Interviewer: The target is a BFN domain-containing protein from Nitrososphaerota: MLGREDEYVSARISYVGFVDQVGLEGVVILKAEDGREFPMRAFSGEVARHISRFQEGDKGAIPTIYNLVEEIAAMADLMLTEVRVYQSGTVLRANLYFQGRKGEIVLRNYRASDSIALASYYDTPIKVRKSLFEEALEH

The starting binder is this nanobody: QLQLVESGGGLVQAGGSLRLSCTASGSADDYGWFRQGPGKEREFVAVIFVGIGKTYYVDSVKGRFTISRDNAKNTLYLQMNSLKSEDTAVYYCAAFGPGGIYFDYWGKGTRVTVSS

The predicted pose of the binder on its target:
């Protein structure tokens, strides 16, 4: 057993940056409420740049796909309320939780990187499965 | 499989210093240190991003701990200064494998005990 499926902890982005000189690849470090941190690698440089902009409050200078998602969701009376990050095999994935007029809609199995960027854009909670902080995961 | 072997742990008085070493049997993209204190869950301490030489530290160790790497010796270091009793833990060396999303490889740990 790898951990509890339903146990998630709230986290925030404590660092976003690049792992190469030209910015082709990024890294995000998530910080849980209890102060523990989880480095995530495998962000593209482009996604890392978007997260950096959103963290500094720049969401509208040049519209991106994140602006498009919010606009379309709003037309359907949907608002992103949280993103939950988990491991699936050797990759990190995420589920997106939207609140609408008829209840909650869950969109599943998206890339963790894109989902974290969207959460940063919406300024909405990121939840991370607790097992990702507690133990090294084997392939 | 990449193997990571830590050394340098021991007993030290508060305010003292200790340097941990970790020797890797092969190449990895990036290296870090984690620790697990008594009755606590494992926590991230520091990472060095090898390709750009950048480091990141958790707030509780900033200014006191320094992570570094000697590429020729394939050895990672953690210099720990101004040690506090809260730093008592088993310290683990960890690495991102090639193409890894998070730390895939772990050492068995080295124990550090800080006495007051």
């Amino acid at each position: 057993m790898l951990g509890r499926e339903d146990e998630y902890v709230s986290a925030r982005i404590s660092y976003v940056g690049f792992v190469d000189q030209v910015g082709l690849e990024g890294v995000v470090i998530l910080k849980a409420e209890d102060g523990r941190e989880f480095p995530m690698r495998a962000f593209s440089g482009e996604v890392a740049r978007h997260i950096s902009r959103f963290q500094e409050g720049d969401k509208g200078a040049i519209p991106t796909i994140y602006n498009l998602v919010e606009e379309i969701a709003a037309m359907a009376d949907l608002m992103l309320t949280e993103v939950r990050v988990y491991q699936s095999g050797t990759v990190l994935r995420a589920n997106l939780y939207f609140q609408g007029r008829k209840g909650e809609i869950v969109l599943r199995n998206y890339r963790a990187s894109d989902s974290i960027a969207l959460a940063s854009y919406y300024d909405t909670p990121i939840k991370v499965r607790k097992s990702l902080f507690e133990e090294a995961l084997e392939h | 499989q990449l193997q990571l072997v830590e050394s340098g742990g021991g007993l030290v008085q508060a305010g003292g210093s200790l340097r941990l070493s970790c020797t890797a049997s092969g190449s990895a993209d990036d290296y870090g240190w984690f620790r697990q204190g008594p009755g606590k869950e494992r926590e991230f301490v520091a990472v060095i991003f090898v390709g750009i030489g950048k480091t990141y530290y958790v707030d509780s160790v900033k200014g006191r701990f320094t992570i570094s790497r000697d590429n020729a010796k394939n050895t990672l270091y953690l210099q720990m200064n101004s040690l506090k009793s809260e730093d008592t833990a088993v310290y683990y060396c960890a690495a991102f494998g090639p193409g890894g999303i998070y730390f895939d490889y772990w050492g068995k740990g080295t124990r550090v005990t800080v006495s007051s």

Designer: Every structure and effect on binding here is computed from a predicted interface, not measured.

Interviewer: Numbering sequentially along each chain, take asparagine in place of binder Asp30, which forms a salt bridge with target Arg41. I claim this variant binds better than the start. Agree?

Designer: Disagree; it is predicted to bind far worse, with no reliable placement on the target. Asparagine keeps the shape but loses the charge, so the salt bridge probably matters.

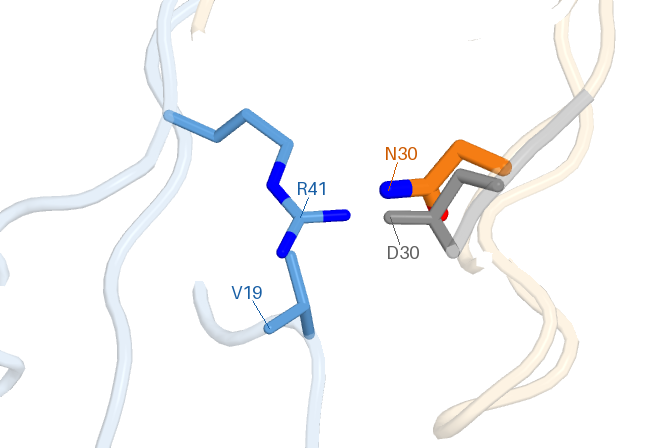
Asparagine (orange) in place of binder Asp30 (gray), with target Val19 and Arg41 (blue). Each close-up shows one of several predicted models, with close polar atoms joined by dashes; the text goes by what most predictions agree on, which may be fewer bonds.

Interviewer: Binder Phe49 rests against target Val19 and Val27. With methionine in its place, how does binding compare?

Designer: It is modelled as far worse, and the binding arrangement becomes uncertain. A flexible chain may be a poor substitute for a flat ring on this hydrophobic patch.

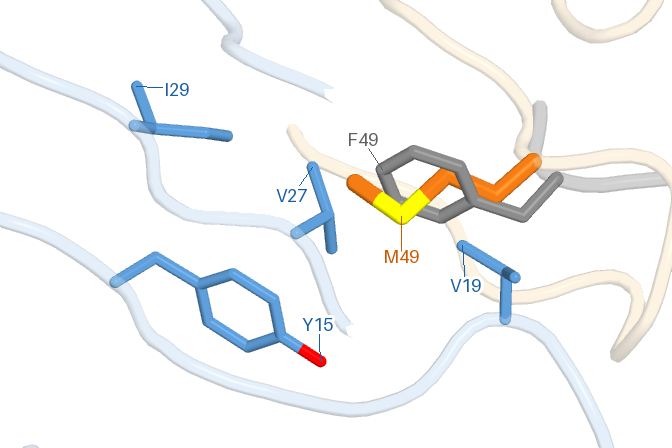
Methionine in place of Phe49, with target Val19 and Val27.

Interviewer: Does tryptophan in place of that same Phe49 weaken or strengthen binding?

Designer: Neither; predicted binding is steady, so the start remains the running best. Tryptophan keeps both valine contacts and adds target Ile29, suggesting that either aromatic ring serves.

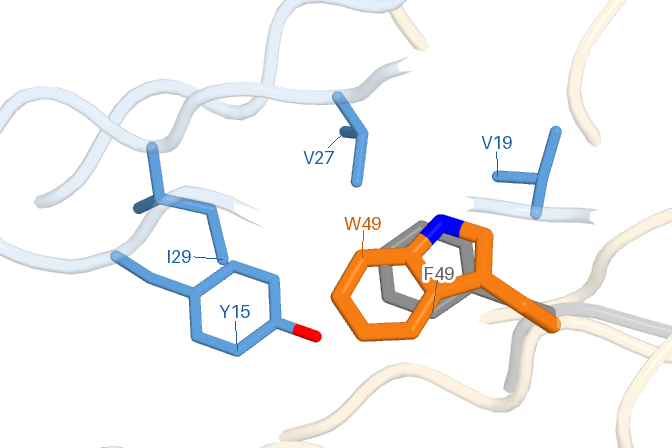
Tryptophan in place of Phe49, with target Val19, Val27 and Ile29.

Interviewer: Binder Ile52 touches the target loop at Val19, Asp20 and Gln21. How does valine in its place rank?

Designer: Far stronger in the prediction, and it becomes the running best. Valine keeps those contacts and adds target Phe18, while binder Phe49 gains target Tyr15. A smaller side chain may let the surfaces settle closer.

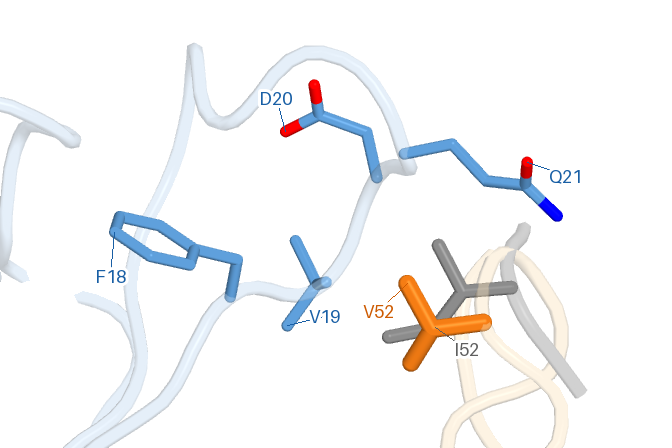
Valine in place of Ile52, with target Phe18 through Gln21.

Interviewer: Binder Tyr56 hydrogen-bonds to target Ser14 and Glu37 and lies against Tyr15 and Ile29; binder Phe103 touches target Pro39. Do aspartate in place of Tyr56 and leucine in place of Phe103 improve or spoil binding?

Designer: They are predicted to spoil it badly, leaving no dependable pose. Two rings disappear, and aspartate may repel target Glu37, but the effects cannot be separated.

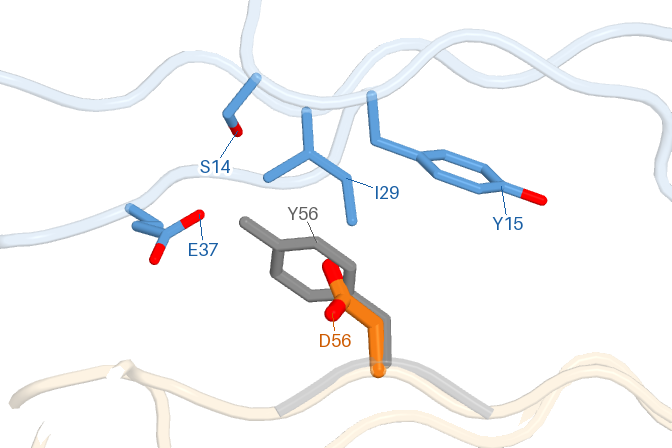
Aspartate in place of Tyr56, laid onto the earlier pose, with target Ser14 and Glu37.

Interviewer: Take tyrosine in place of Asp30 and glutamate in place of Phe96. Both old residues contact target Arg41. Would you agree this beats the running best?

Designer: No, computed binding is far worse, and the complex is uncertain. Losing the Asp30 charge could suffice, though glutamate may also hurt.

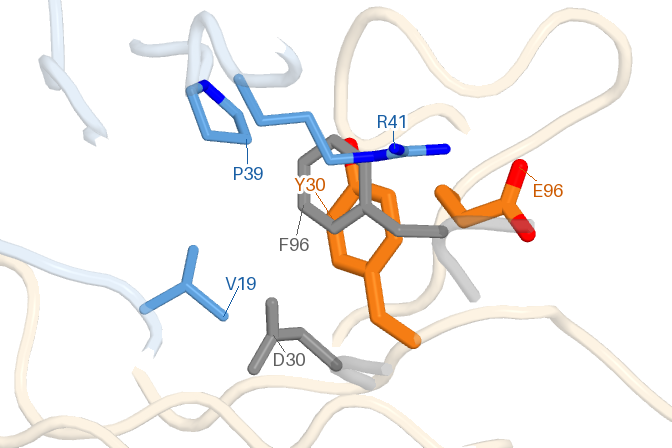
Tyrosine and glutamate in place of Asp30 and Phe96, with target Pro39 and Arg41.

Interviewer: Binder Asp29 also lies against target Arg41 and forms a salt bridge. How does asparagine in its place compare?

Designer: It is expected to bind worse. Asparagine only grazes Arg41, and binder Val52 loses target Phe18. This charge seems useful too, though the penalty is milder than at position 30.

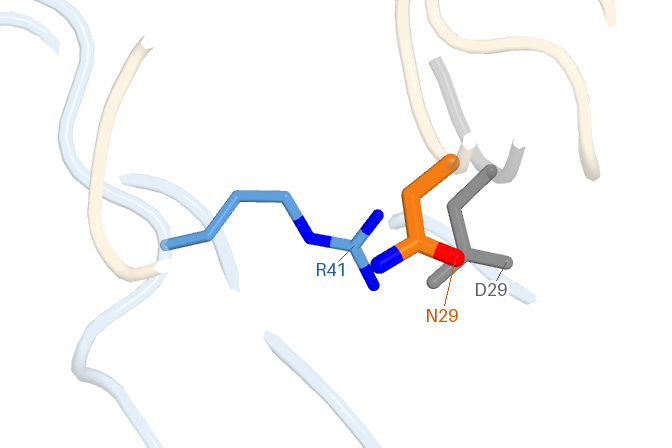
Asparagine in place of Asp29, with target Arg41.

Interviewer: Binder Phe96 leans on target Arg41, while binder Ile101 makes a backbone hydrogen bond to it and touches target Ala42, Val91 and Leu92. Do arginine in place of Phe96 and alanine in place of Ile101 weaken or strengthen binding?

Designer: They greatly weaken predicted binding, and no trustworthy pose emerges. Arginine may repel Arg41, and alanine offers little hydrophobic surface.

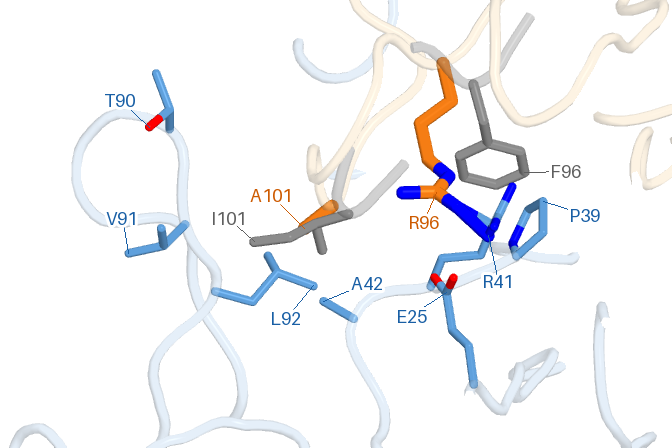
Arginine and alanine in place of Phe96 and Ile101, with target Arg41 and Leu92.

Interviewer: At those same sites, rank aspartate in place of Phe96 plus methionine in place of Ile101.

Designer: The running best is modelled as far stronger; the variant has no clear placement. An acid near target Arg41 apparently cannot make up for the altered packing.

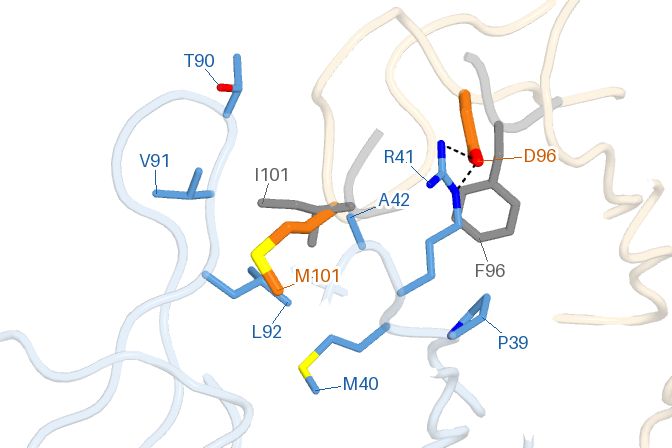
Aspartate and methionine in place of Phe96 and Ile101, with target Arg41 and Leu92.

Interviewer: Binder Val52 touches target Phe18 through Gln21. Does asparagine in its place improve or spoil binding?

Designer: Seemingly neither, by prediction, so valine stays. Asparagine hydrogen-bonds to the target backbone at Phe18 and Asp20. Binder Asp30 gains packing against target Arg41, while contacts with target Tyr15 by binder Phe49 and target Val91 by binder Ile101 disappear. Gains and losses may cancel.

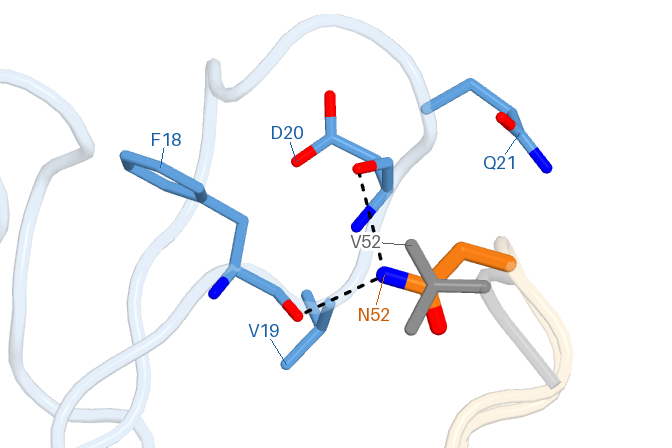
Asparagine in place of Val52, with target Phe18 and Asp20.

Interviewer: Consider tryptophan in place of Tyr56, the partner of target Ser14 and Glu37, with aspartate in place of Phe96, beside target Arg41. I claim it binds better. Agree?

Designer: Disagree; it is predicted to bind far worse, without a credible pose. Tryptophan lacks tyrosine's hydroxyl and aspartate removes a ring; either could be responsible.

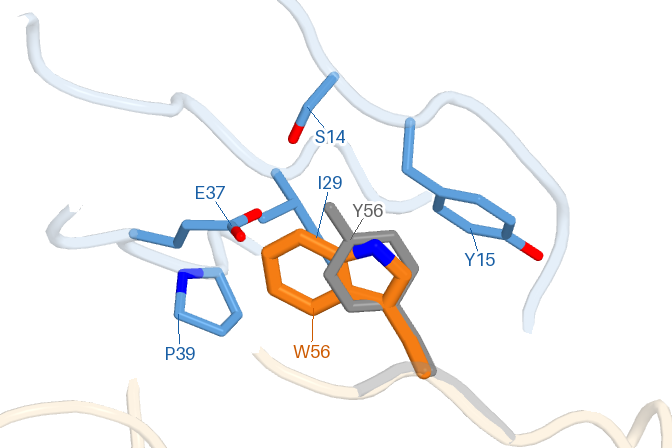
Tryptophan in place of Tyr56, laid onto the earlier pose, with target Ser14 and Glu37.

Interviewer: Binder Gly100 grazes target Arg41, and binder Tyr102 currently touches target Phe38 and Leu92. With serine in place of Gly100 and isoleucine in place of Tyr102, how does binding compare?

Designer: It is computed to be better, and both mutations carry forward. Serine still only brushes Arg41, and isoleucine keeps just Phe38. Binder Asp30 gains packing against Arg41, while binder Val52 loses target Phe18. These contacts don't readily explain the gain.

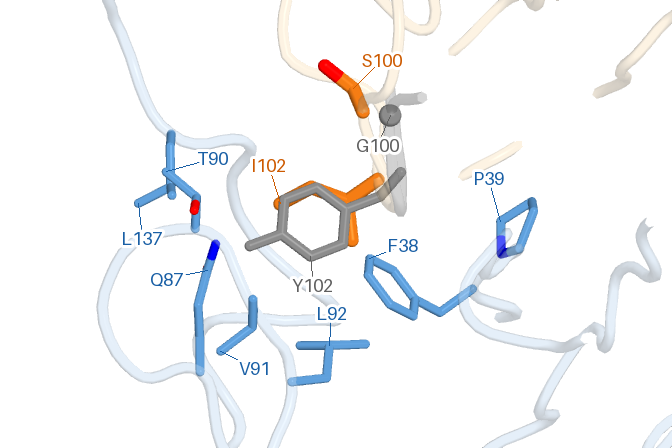
Serine and isoleucine in place of Gly100 and Tyr102, with target Phe38 and Leu92.

Interviewer: Does phenylalanine in place of Tyr56, which hydrogen-bonds to target Ser14 and Glu37, weaken or strengthen binding?

Designer: It sharply weakens modelled binding, leaving the pose in doubt. Only the hydroxyl is removed, which points to its hydrogen bonds as an anchor.

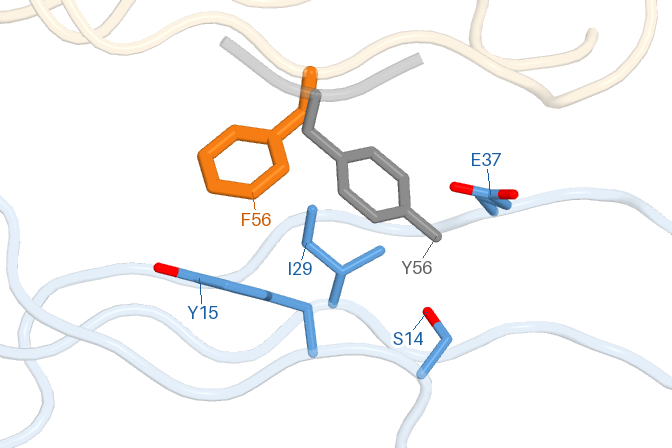
Phenylalanine in place of Tyr56, with target Ser14 and Glu37.

Interviewer: Binder Phe96 now rests on target Pro39 and Arg41. Rank valine in its place against the running best.

Designer: The running best is predicted to bind far more strongly, and the variant cannot be placed reliably. This mutation isolates position 96, where valine is probably too short to cover what the ring does.

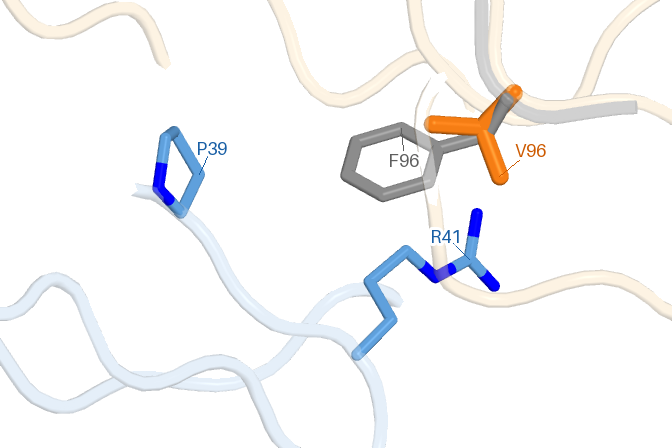
Valine in place of Phe96, laid onto the earlier pose, with target Pro39 and Arg41.

Interviewer: Binder Phe49 now touches target Tyr15, Val19 and Val27. Does tryptophan in its place improve or spoil this design?

Designer: Neither, in the prediction, so phenylalanine stays. Tryptophan keeps the valines and trades Tyr15 for target Arg41, again suggesting room for either ring.

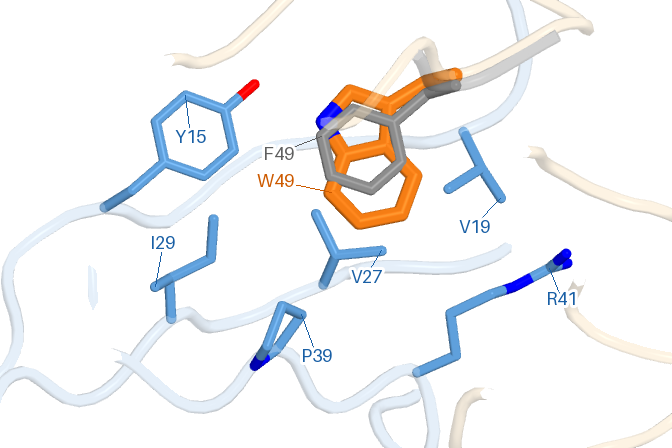
Tryptophan in place of Phe49, with target Val19, Val27 and Arg41.

Interviewer: Binder Ile102 touches target Phe38. How does phenylalanine in its place compare?

Designer: It is predicted to bind better and becomes the running best. The ring reaches target Phe38, Met40 and Leu92 on the strands, plus helical Leu132, Glu135 and Ala136. Binder Phe34 gains target Leu137 and binder Val52 regains target Phe18, though binder Ile101 loses packing against target Arg41. The larger side chain probably fills a mostly hydrophobic pocket better.

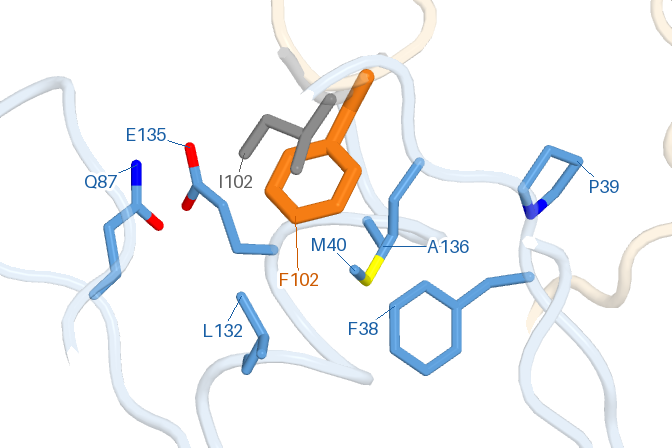
Phenylalanine in place of Ile102, with target Phe38, Met40 and Leu132.

Interviewer: On this design, take arginine in place of Phe96 and alanine in place of Ile101, which between them contact target Pro39, Arg41, Ala42 and Leu92. Agree that it binds better?

Designer: Disagree; computed binding is far worse. Arginine hydrogen-bonds to the Pro39 backbone and lies against Arg41, while alanine keeps only Leu92 and loses the backbone bond. Contacts elsewhere shift both ways. Like charges and lost packing may both contribute.

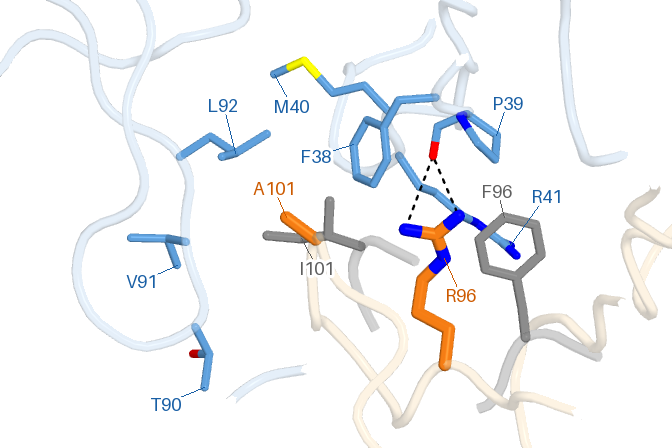
Arginine and alanine in place of Phe96 and Ile101, with target Pro39, Arg41 and Leu92.

Interviewer: Which design is best overall?

Designer: The one with valine in place of Ile52, serine in place of Gly100 and phenylalanine in place of Tyr102. It has a confidently modelled interface and is predicted to bind far better than the start: QLQLVESGGGLVQAGGSLRLSCTASGSADDYGWFRQGPGKEREFVAVIFVGVGKTYYVDSVKGRFTISRDNAKNTLYLQMNSLKSEDTAVYYCAAFGPGSIFFDYWGKGTRVTVSS

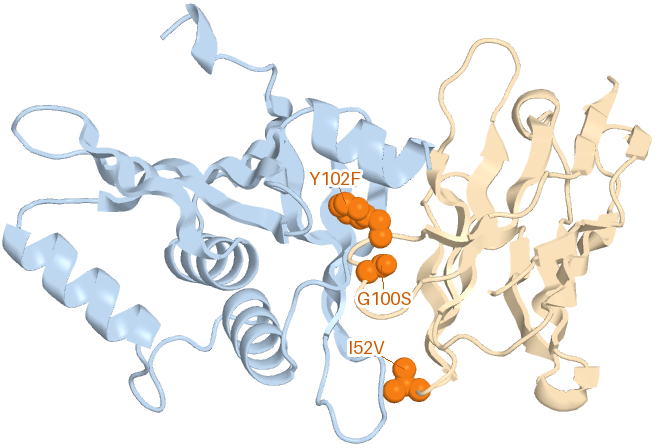
The final complex, with the target pale blue, the binder pale orange and changed side chains as orange spheres.

Interviewer: What does this target want from a binder?

Designer: Around target Arg41, the predictions favor aspartate at binder position 30, less critically at 29, and phenylalanine at 96. They favor tyrosine at 56 for its hydrogen bonds to target Ser14 and Glu37, and an aromatic ring at 49 over target Val19 and Val27. Binder position 52 suits a compact valine or asparagine, and 102 suits phenylalanine between the target's strands and helix. Binder Ser100 and Ile101 belong to the best design, though neither position is tested alone.

The predictions argue against neutralizing those aspartates, removing the hydroxyl at 56, or giving up the rings at 49 and 96.